Researcher: The site on this bacterial DUF2116 family Zn-ribbon domain-containing protein mixes exposed hydrophobic side chains with lysines and arginines. How can a nanobody cover the greasy parts while accommodating the charges around them?

The target sequence is: MKGCLECGRELLGRCDKKYCSDGCRNSYNNRVHREEMEESRLINRILNNNRKILKGLIIAGRRSSTLLELSEKGFNFRYSTSFEMKKNRKVVIYCYNYSYIIGSKGIVYVAQKII

The starting nanobody is: DVQLVESGGGLVQAGGSLRLSCAASGFTFSRRIMYWGRQAPGKGREWVSGIEGGEGDTAYASSVKGRFTISRDNAKNTLYLQMNNLKPEDTALYYCVKVKGVEDDSGYGPNVKYYWGQGTQVTVSS

Computed backbone of the complex, before any changes:
């Protein structure tokens, strides 16, 4: 019924035992940690690419873009660092120190947040 | 109080060079994207170049790319524009420009405002 979470061998002893040895426990925990760190690195790469796109627009003097232009540049709208709902029902979306608001007709307003 | 003070303009012959400076105060200069802009006689304001505060990424208007170089010294809160191979069409009042800060949501969209310096005149004779 109960097998070691790492190697699958039958567990002997306590009913709450999860690993057959300290070695398997350490291996399992190390692998799980690496998998979690890999996911974080992927998301960070996406967020950093989004940040680079926003930064490039702003450095070039732009205050706005479009959903189409951002999509063509590889902007990934599925990820942000945070967002806020404002009093007038506008949603400000943050990508680190940059932000944007999706307006009407596919227009996207961009800004650098400074603190 | 944000202050932007440009200097380094003057009269120069075509093909010559000038280096503009902008002394900035009243904000955290090192974290801000800064611009140079210009306004030729009888024309609207034109964005010339931009530079970020961190990694030093830059962008240039096509009319000046390869001839102008934007740079900054964050320790001195100073923005620079090195202008080489100047042409008569570069004659303009040159401005240091900062986007008004976005400490809340009031600065997004069409309501974005800019701080402009008083400008420094560049005149290029043919």
């Amino acid at each position: 019924m109960k097998g070691c979470l790492e190697c699958g061998r039958e567990l002997l002893g306590r009913c709450d035992k999860k690993y057959c040895s300290d070695g398997c426990r350490n291996s399992y925990n190390n692998r799980v940690h690496r998998e979690e760190m890999e996911e974080s690195r992927l998301i960070n790469r996406i967020l950093n690419n989004n940040r680079k796109i926003l930064k490039g627009l702003i450095i070039a003097g732009r205050r706005s873009s479009t959903l189409l232009e951002l999509s063509e540049k590889g902007f990934n709208f599925r990820y942000s660092t945070s967002f806020e709902m404002k009093k007038n029902r506008k949603v400000v979306i943050y990508c680190y120190n940059y932000s944007y608001i999706i307006g009407s007709k596919g227009i996207v307003y961009v800004a650098q947040k400074i603190i | 109080d944000v202050q932007l003070v440009e200097s380094g303009g003057g009269l120069v012959q075509a093909g010559g060079s000038l280096r503009l400076s902008c002394a900035a105060s009243g904000f955290t200069f090192s974290r801000r994207i800064m611009y140079w802009g210009r306004q030729a006689p009888g024309k609207g304001r034109e964005w010339v170049s931009g530079i970020e505060g961190g990694e030093g990424d830059t962008a240039y208007a096509s009319s000046v790319k390869g001839r102008f170089t934007i740079s900054r010294d964050n320790a001195k809160n100073t923005l620079y524009l090195q202008m080489n191979n100047l042409k008569p069409e570069d004659t303009a009042l040159y401005y240091c420009v900062k986007v008004k800060g976005v400490e809340d949501d009031s600065g997004y969209g069409p309501n974005v405002k800019y701080y402009w310096g008083q400008g420094t005149q560049v005149t290029v004779s043919s």

Modeller: Every structure and outcome here is computed, with no binding measurements behind it. Numbering is sequential along each chain, not by an antibody scheme. Initially, the binder's I33, Y35, W47 and A59 cover the target's I58 to G61, at the end of a helix. Binder E52 and D57 pair with target K55, while CDR3 lies across neighbouring strands.

Researcher: The first candidate combines R32Y in CDR1 with G101D in CDR3. What happens?

Modeller: Predicted affinity increases, making this the current lead. Y32 rests against target I114, as the arginine did, and position 101 has no stable contact either way. An aromatic ring may suit isoleucine better, and both mutations make the binder more negative against a basic site, but their contributions cannot be separated.

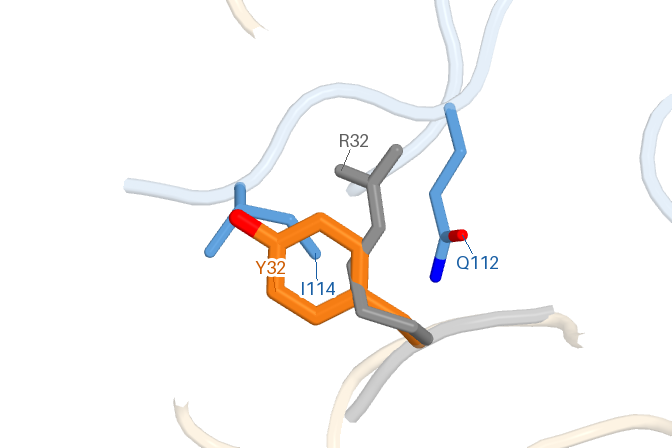
R32Y near target Q112 and I114, with the old side chain gray, the new one orange and target residues blue. Each close-up shows one of several predicted models, with close polar atoms joined by dashes; a bond that most other predictions lack is treated as absent in the text.

Researcher: What about Y35S in CDR1 together with A59T in CDR2?

Modeller: The pair scores far below the current lead. Y35 hydrogen-bonds to the backbone of target I58 and touches I59 and G61, all of which serine loses. T59 gains a hydrogen bond to the target's I59 backbone but gives up A60. Losing the ring is a plausible cause, though threonine may contribute.

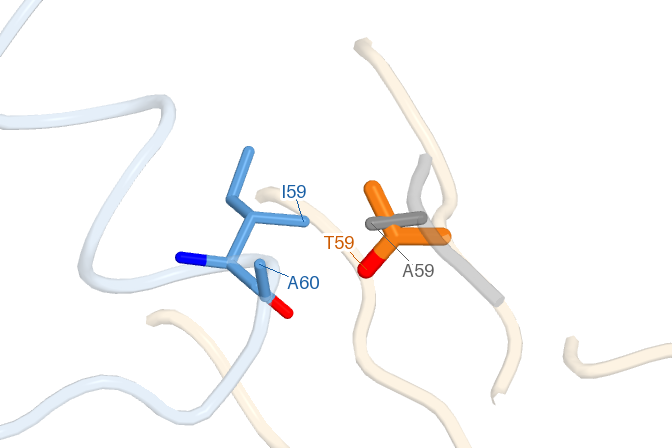
A59T beside target I59 and A60.

Researcher: And Y35W alone?

Modeller: Predicted affinity is essentially unchanged, so tyrosine stays. Tryptophan keeps the bond to target I58 and the G61 contact but loses I59, while CDR3 trades some contacts. Another aromatic hydrogen-bond donor can apparently do this job.

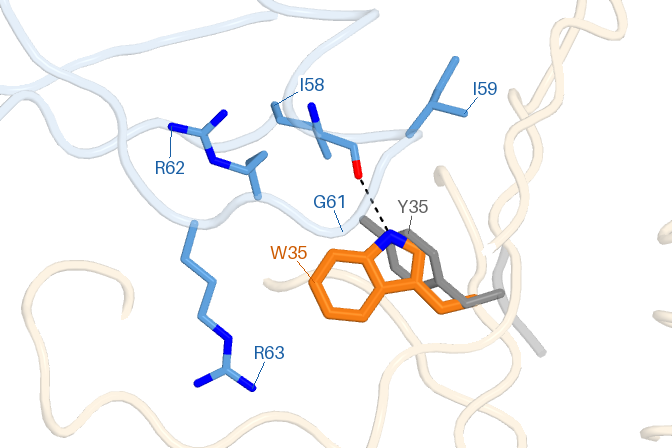
Y35W with target residues I58 to R63.

Researcher: Suppose Y35W comes with N111E in CDR3?

Modeller: That also comes out level in the prediction, and neither mutation is kept. W35 behaves as before, and neither asparagine nor glutamate at 111 engages the target steadily. Extra negative charge there brings no evident benefit.

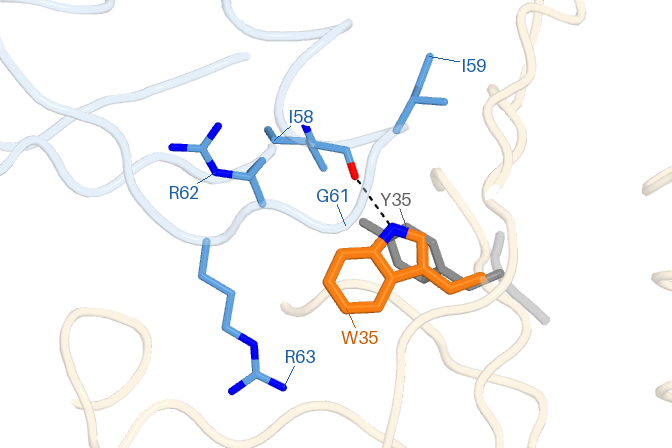
Y35W, from the candidate with N111E, near target I58, I59 and G61.

Researcher: How does G50N in CDR2 fare?

Modeller: Predicted affinity falls sharply. G50 only grazes target I59, and with asparagine the binder has no reliable placement, so its contacts cannot be read. There may be too little room for a side chain.

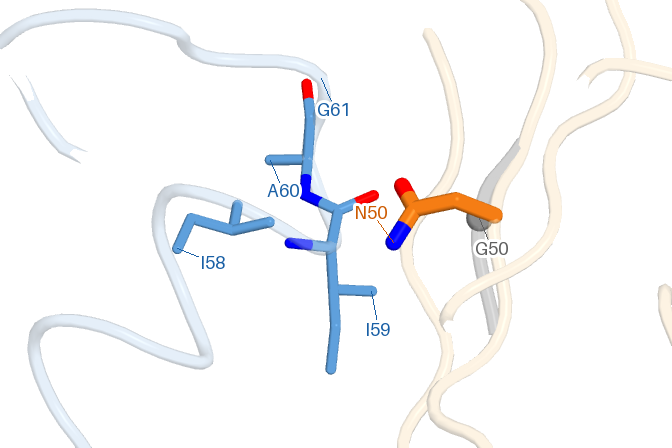
G50N laid onto the earlier design's pose, beside target I58 to G61.

Researcher: What does Y114F in CDR3 do?

Modeller: It scores about the same as the current lead and is not adopted. Both rings lie against target R63, which suggests the hydroxyl adds little.

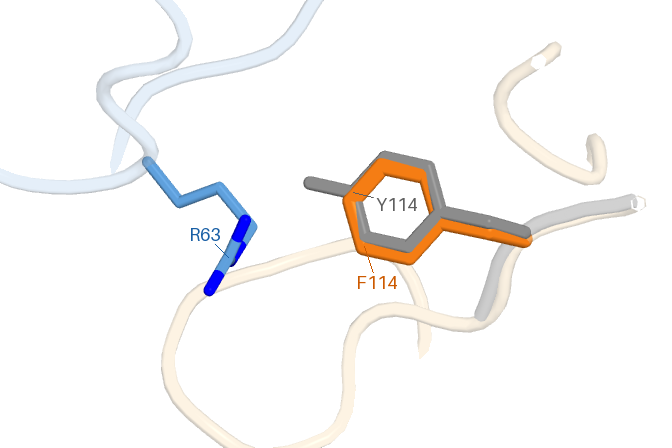
Y114F beside target R63.

Researcher: Back in CDR1, what about Y35I?

Modeller: This candidate comes out behind in the prediction. Isoleucine only brushes target I58, I59 and G61, and cannot make tyrosine's side-chain hydrogen bond. Binder W47 gains a hold on target I59, but binder A59 loses its contacts. Hydrophobicity alone seems insufficient at 35.

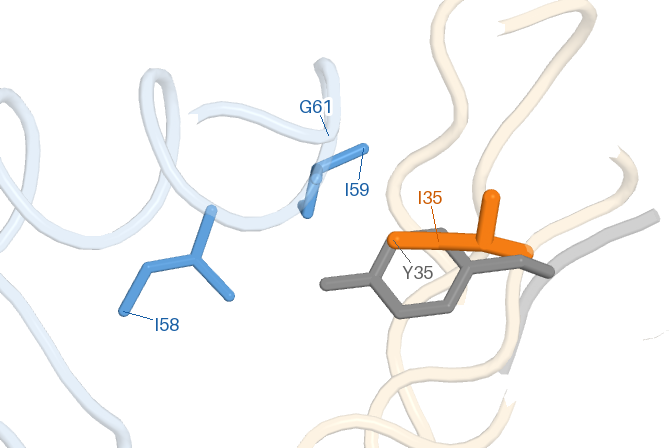
Y35I near target I58, I59 and G61.

Researcher: And E52D in CDR2?

Modeller: Predicted affinity rises, and this becomes the current lead. Aspartate preserves glutamate's salt bridge to target K55 and adds contact with I59. Being one methylene shorter, it may fit more snugly against the helix while offering the same charge.

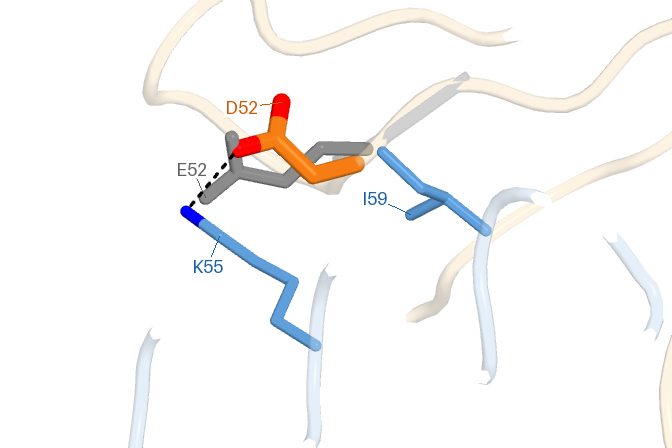
E52D beside target K55 and I59.

Researcher: What follows from D101N in CDR3?

Modeller: There is no clear change in predicted affinity, so D101 remains. Asparagine skims target A111, Q112 and K113, where aspartate has no lasting contact, and binder D105 swaps its K90 salt bridge for contact with K87. A charge at 101 looks dispensable.

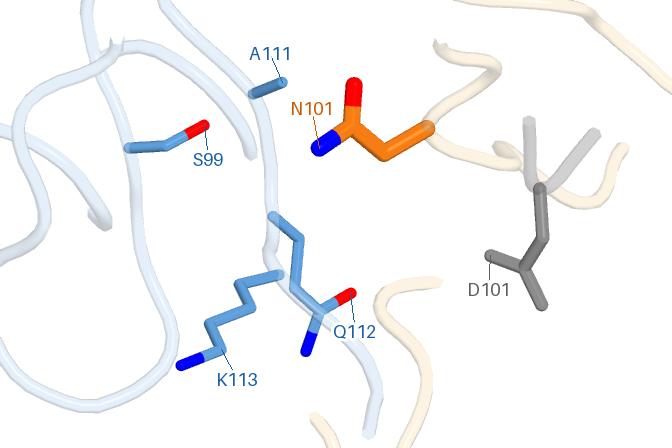
D101N near target S99, A111, Q112 and K113, with the old binder laid onto the new pose.

Researcher: Next door, how about V102D?

Modeller: It comes out ahead in the prediction and is carried forward as the current lead. Valine's backbone hydrogen bond to target K113 disappears, and aspartate makes no persistent contact. Binder D105 leaves target K90 to lie against K86 and K87, bonding to the K87 backbone, while binder Y108 loses S99. The gain may reflect a rearranged loop or general attraction to the lysines, but the contacts do not settle it.

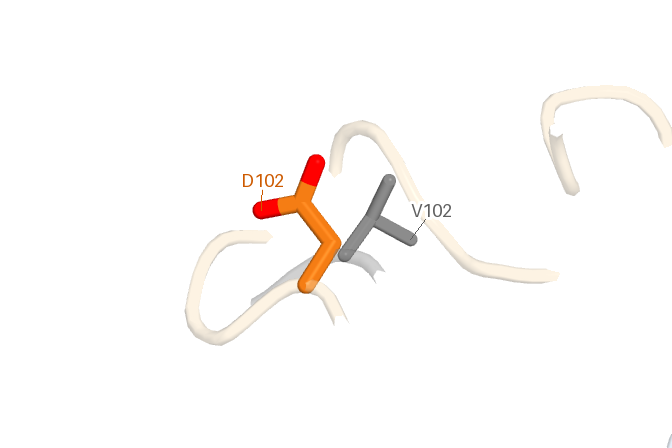
V102D, with no target residue close enough to be drawn.

Researcher: What is the effect of V99P, near the start of CDR3?

Modeller: Predicted affinity decreases. Valine's faint contact with target Q112 goes, binder D105 lets go of K87, and binder G107 loses its backbone bond to K113. Proline restricts the backbone and lacks an amide hydrogen, so it may reshape the loop.

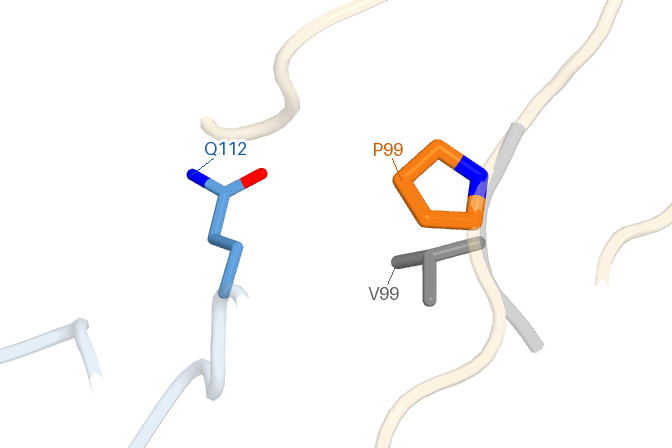
V99P near target Q112.

Researcher: And T58I in CDR2?

Modeller: The prediction is effectively a tie, and threonine stays. Either residue sits at the fringe of target I59, so the added hydrophobic surface probably has little to bury against.

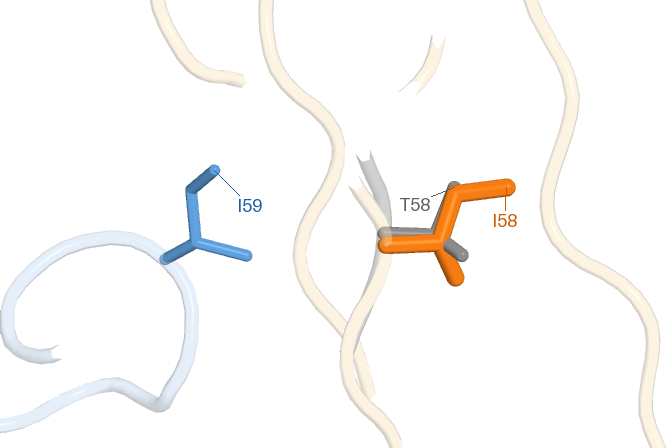
T58I near target I59.

Researcher: How does G50P in CDR2 compare?

Modeller: It scores far below the current lead. Proline makes fuller contact with target I59 than glycine does, but binder Y35 loses its hydrogen bond and its contacts with I58 and I59. Together with the asparagine result, this suggests glycine leaves space or backbone freedom that the interface needs.

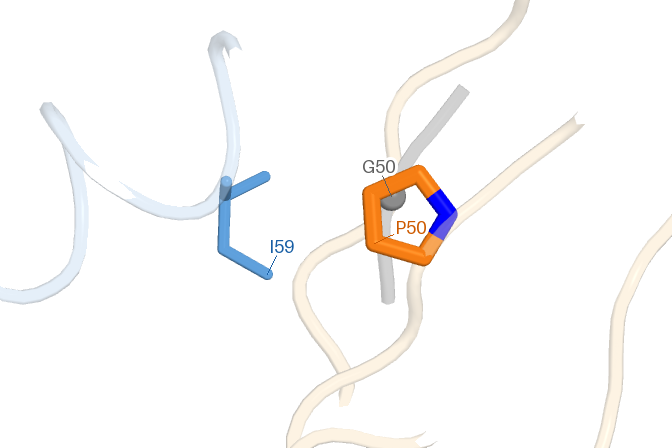
G50P beside target I59.

Researcher: What about the charge reversal K100E in CDR3?

Modeller: Predicted affinity falls. Lysine lightly touches target K113, and glutamate just reaches Q112. Binder D101 gains contacts with Q112 and K113, but D105 loses both K86 and K87. A shifted loop may outweigh any benefit from the negative charge.

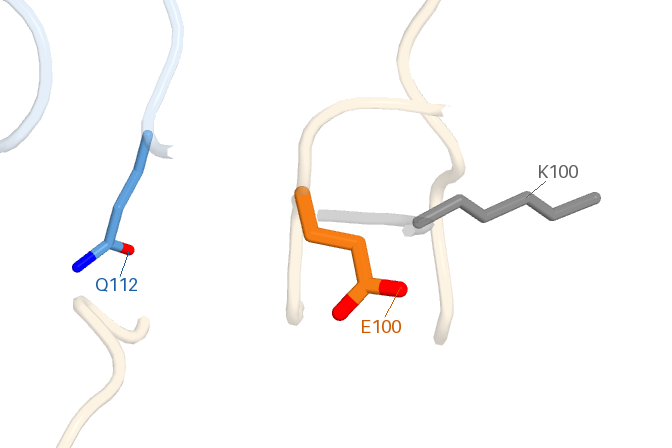
K100E near target Q112.

Researcher: And P110V, further along CDR3?

Modeller: That comes out behind in the prediction. Valine meets target Y109 as proline does, yet binder D52 loses I59, D105 loses its packing against K87, and G107 loses its bond to K113. Proline's rigidity may help hold the loop in place.

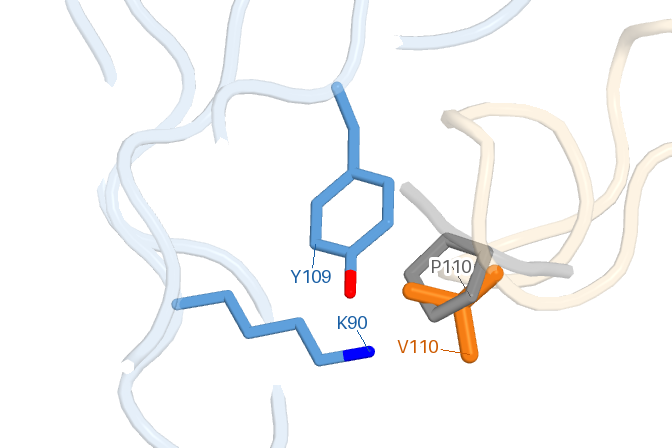
P110V near target K90 and Y109.

Researcher: Which design is best overall?

Modeller: The one carrying R32Y, E52D, G101D and V102D. It scores far above the start, with a confidently predicted interface.

Its sequence is: DVQLVESGGGLVQAGGSLRLSCAASGFTFSRYIMYWGRQAPGKGREWVSGIDGGEGDTAYASSVKGRFTISRDNAKNTLYLQMNNLKPEDTALYYCVKVKDDEDDSGYGPNVKYYWGQGTQVTVSS

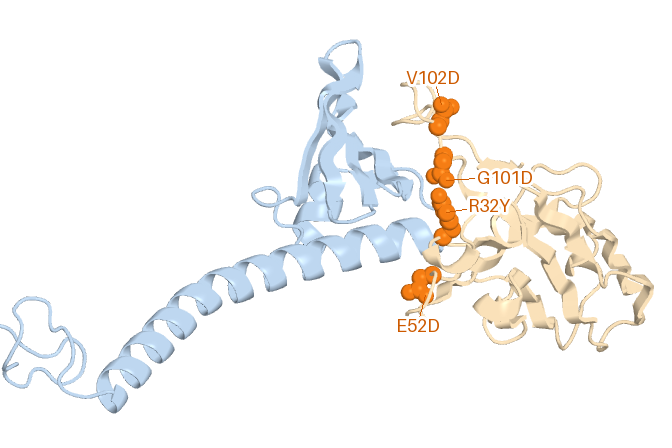
The whole final complex, with the target pale blue, the binder pale orange and side chains that differ from the start as orange spheres.

Researcher: So what does this target want from a binder?

Modeller: The predictions favor covering the target's I58 to G61 with binder I33, Y35, W47 and A59. Position 35 does best with an aromatic hydrogen-bond donor, tyrosine or tryptophan, and position 50 with glycine. Target K55 is met by acidic binder residues at 52, 55 and 57, with aspartate preferred to glutamate at 52. Binder R31 and I33 make backbone hydrogen bonds with target Q112, and Y32 rests on I114, though that tyrosine's own benefit is unproven.

In CDR3, the favored arrangement has aspartate at 102, D105 against target K86 and K87, Y108 against V92, proline at 110 against Y109, and an aromatic ring at 114 against R63. The predictions argue against small or aliphatic residues at 35, larger residues at 50, proline at 99 and valine at 110. They also discourage adding acid indiscriminately: even at this basic site, it helps at 102, makes no clear difference at 111 and hurts at 100.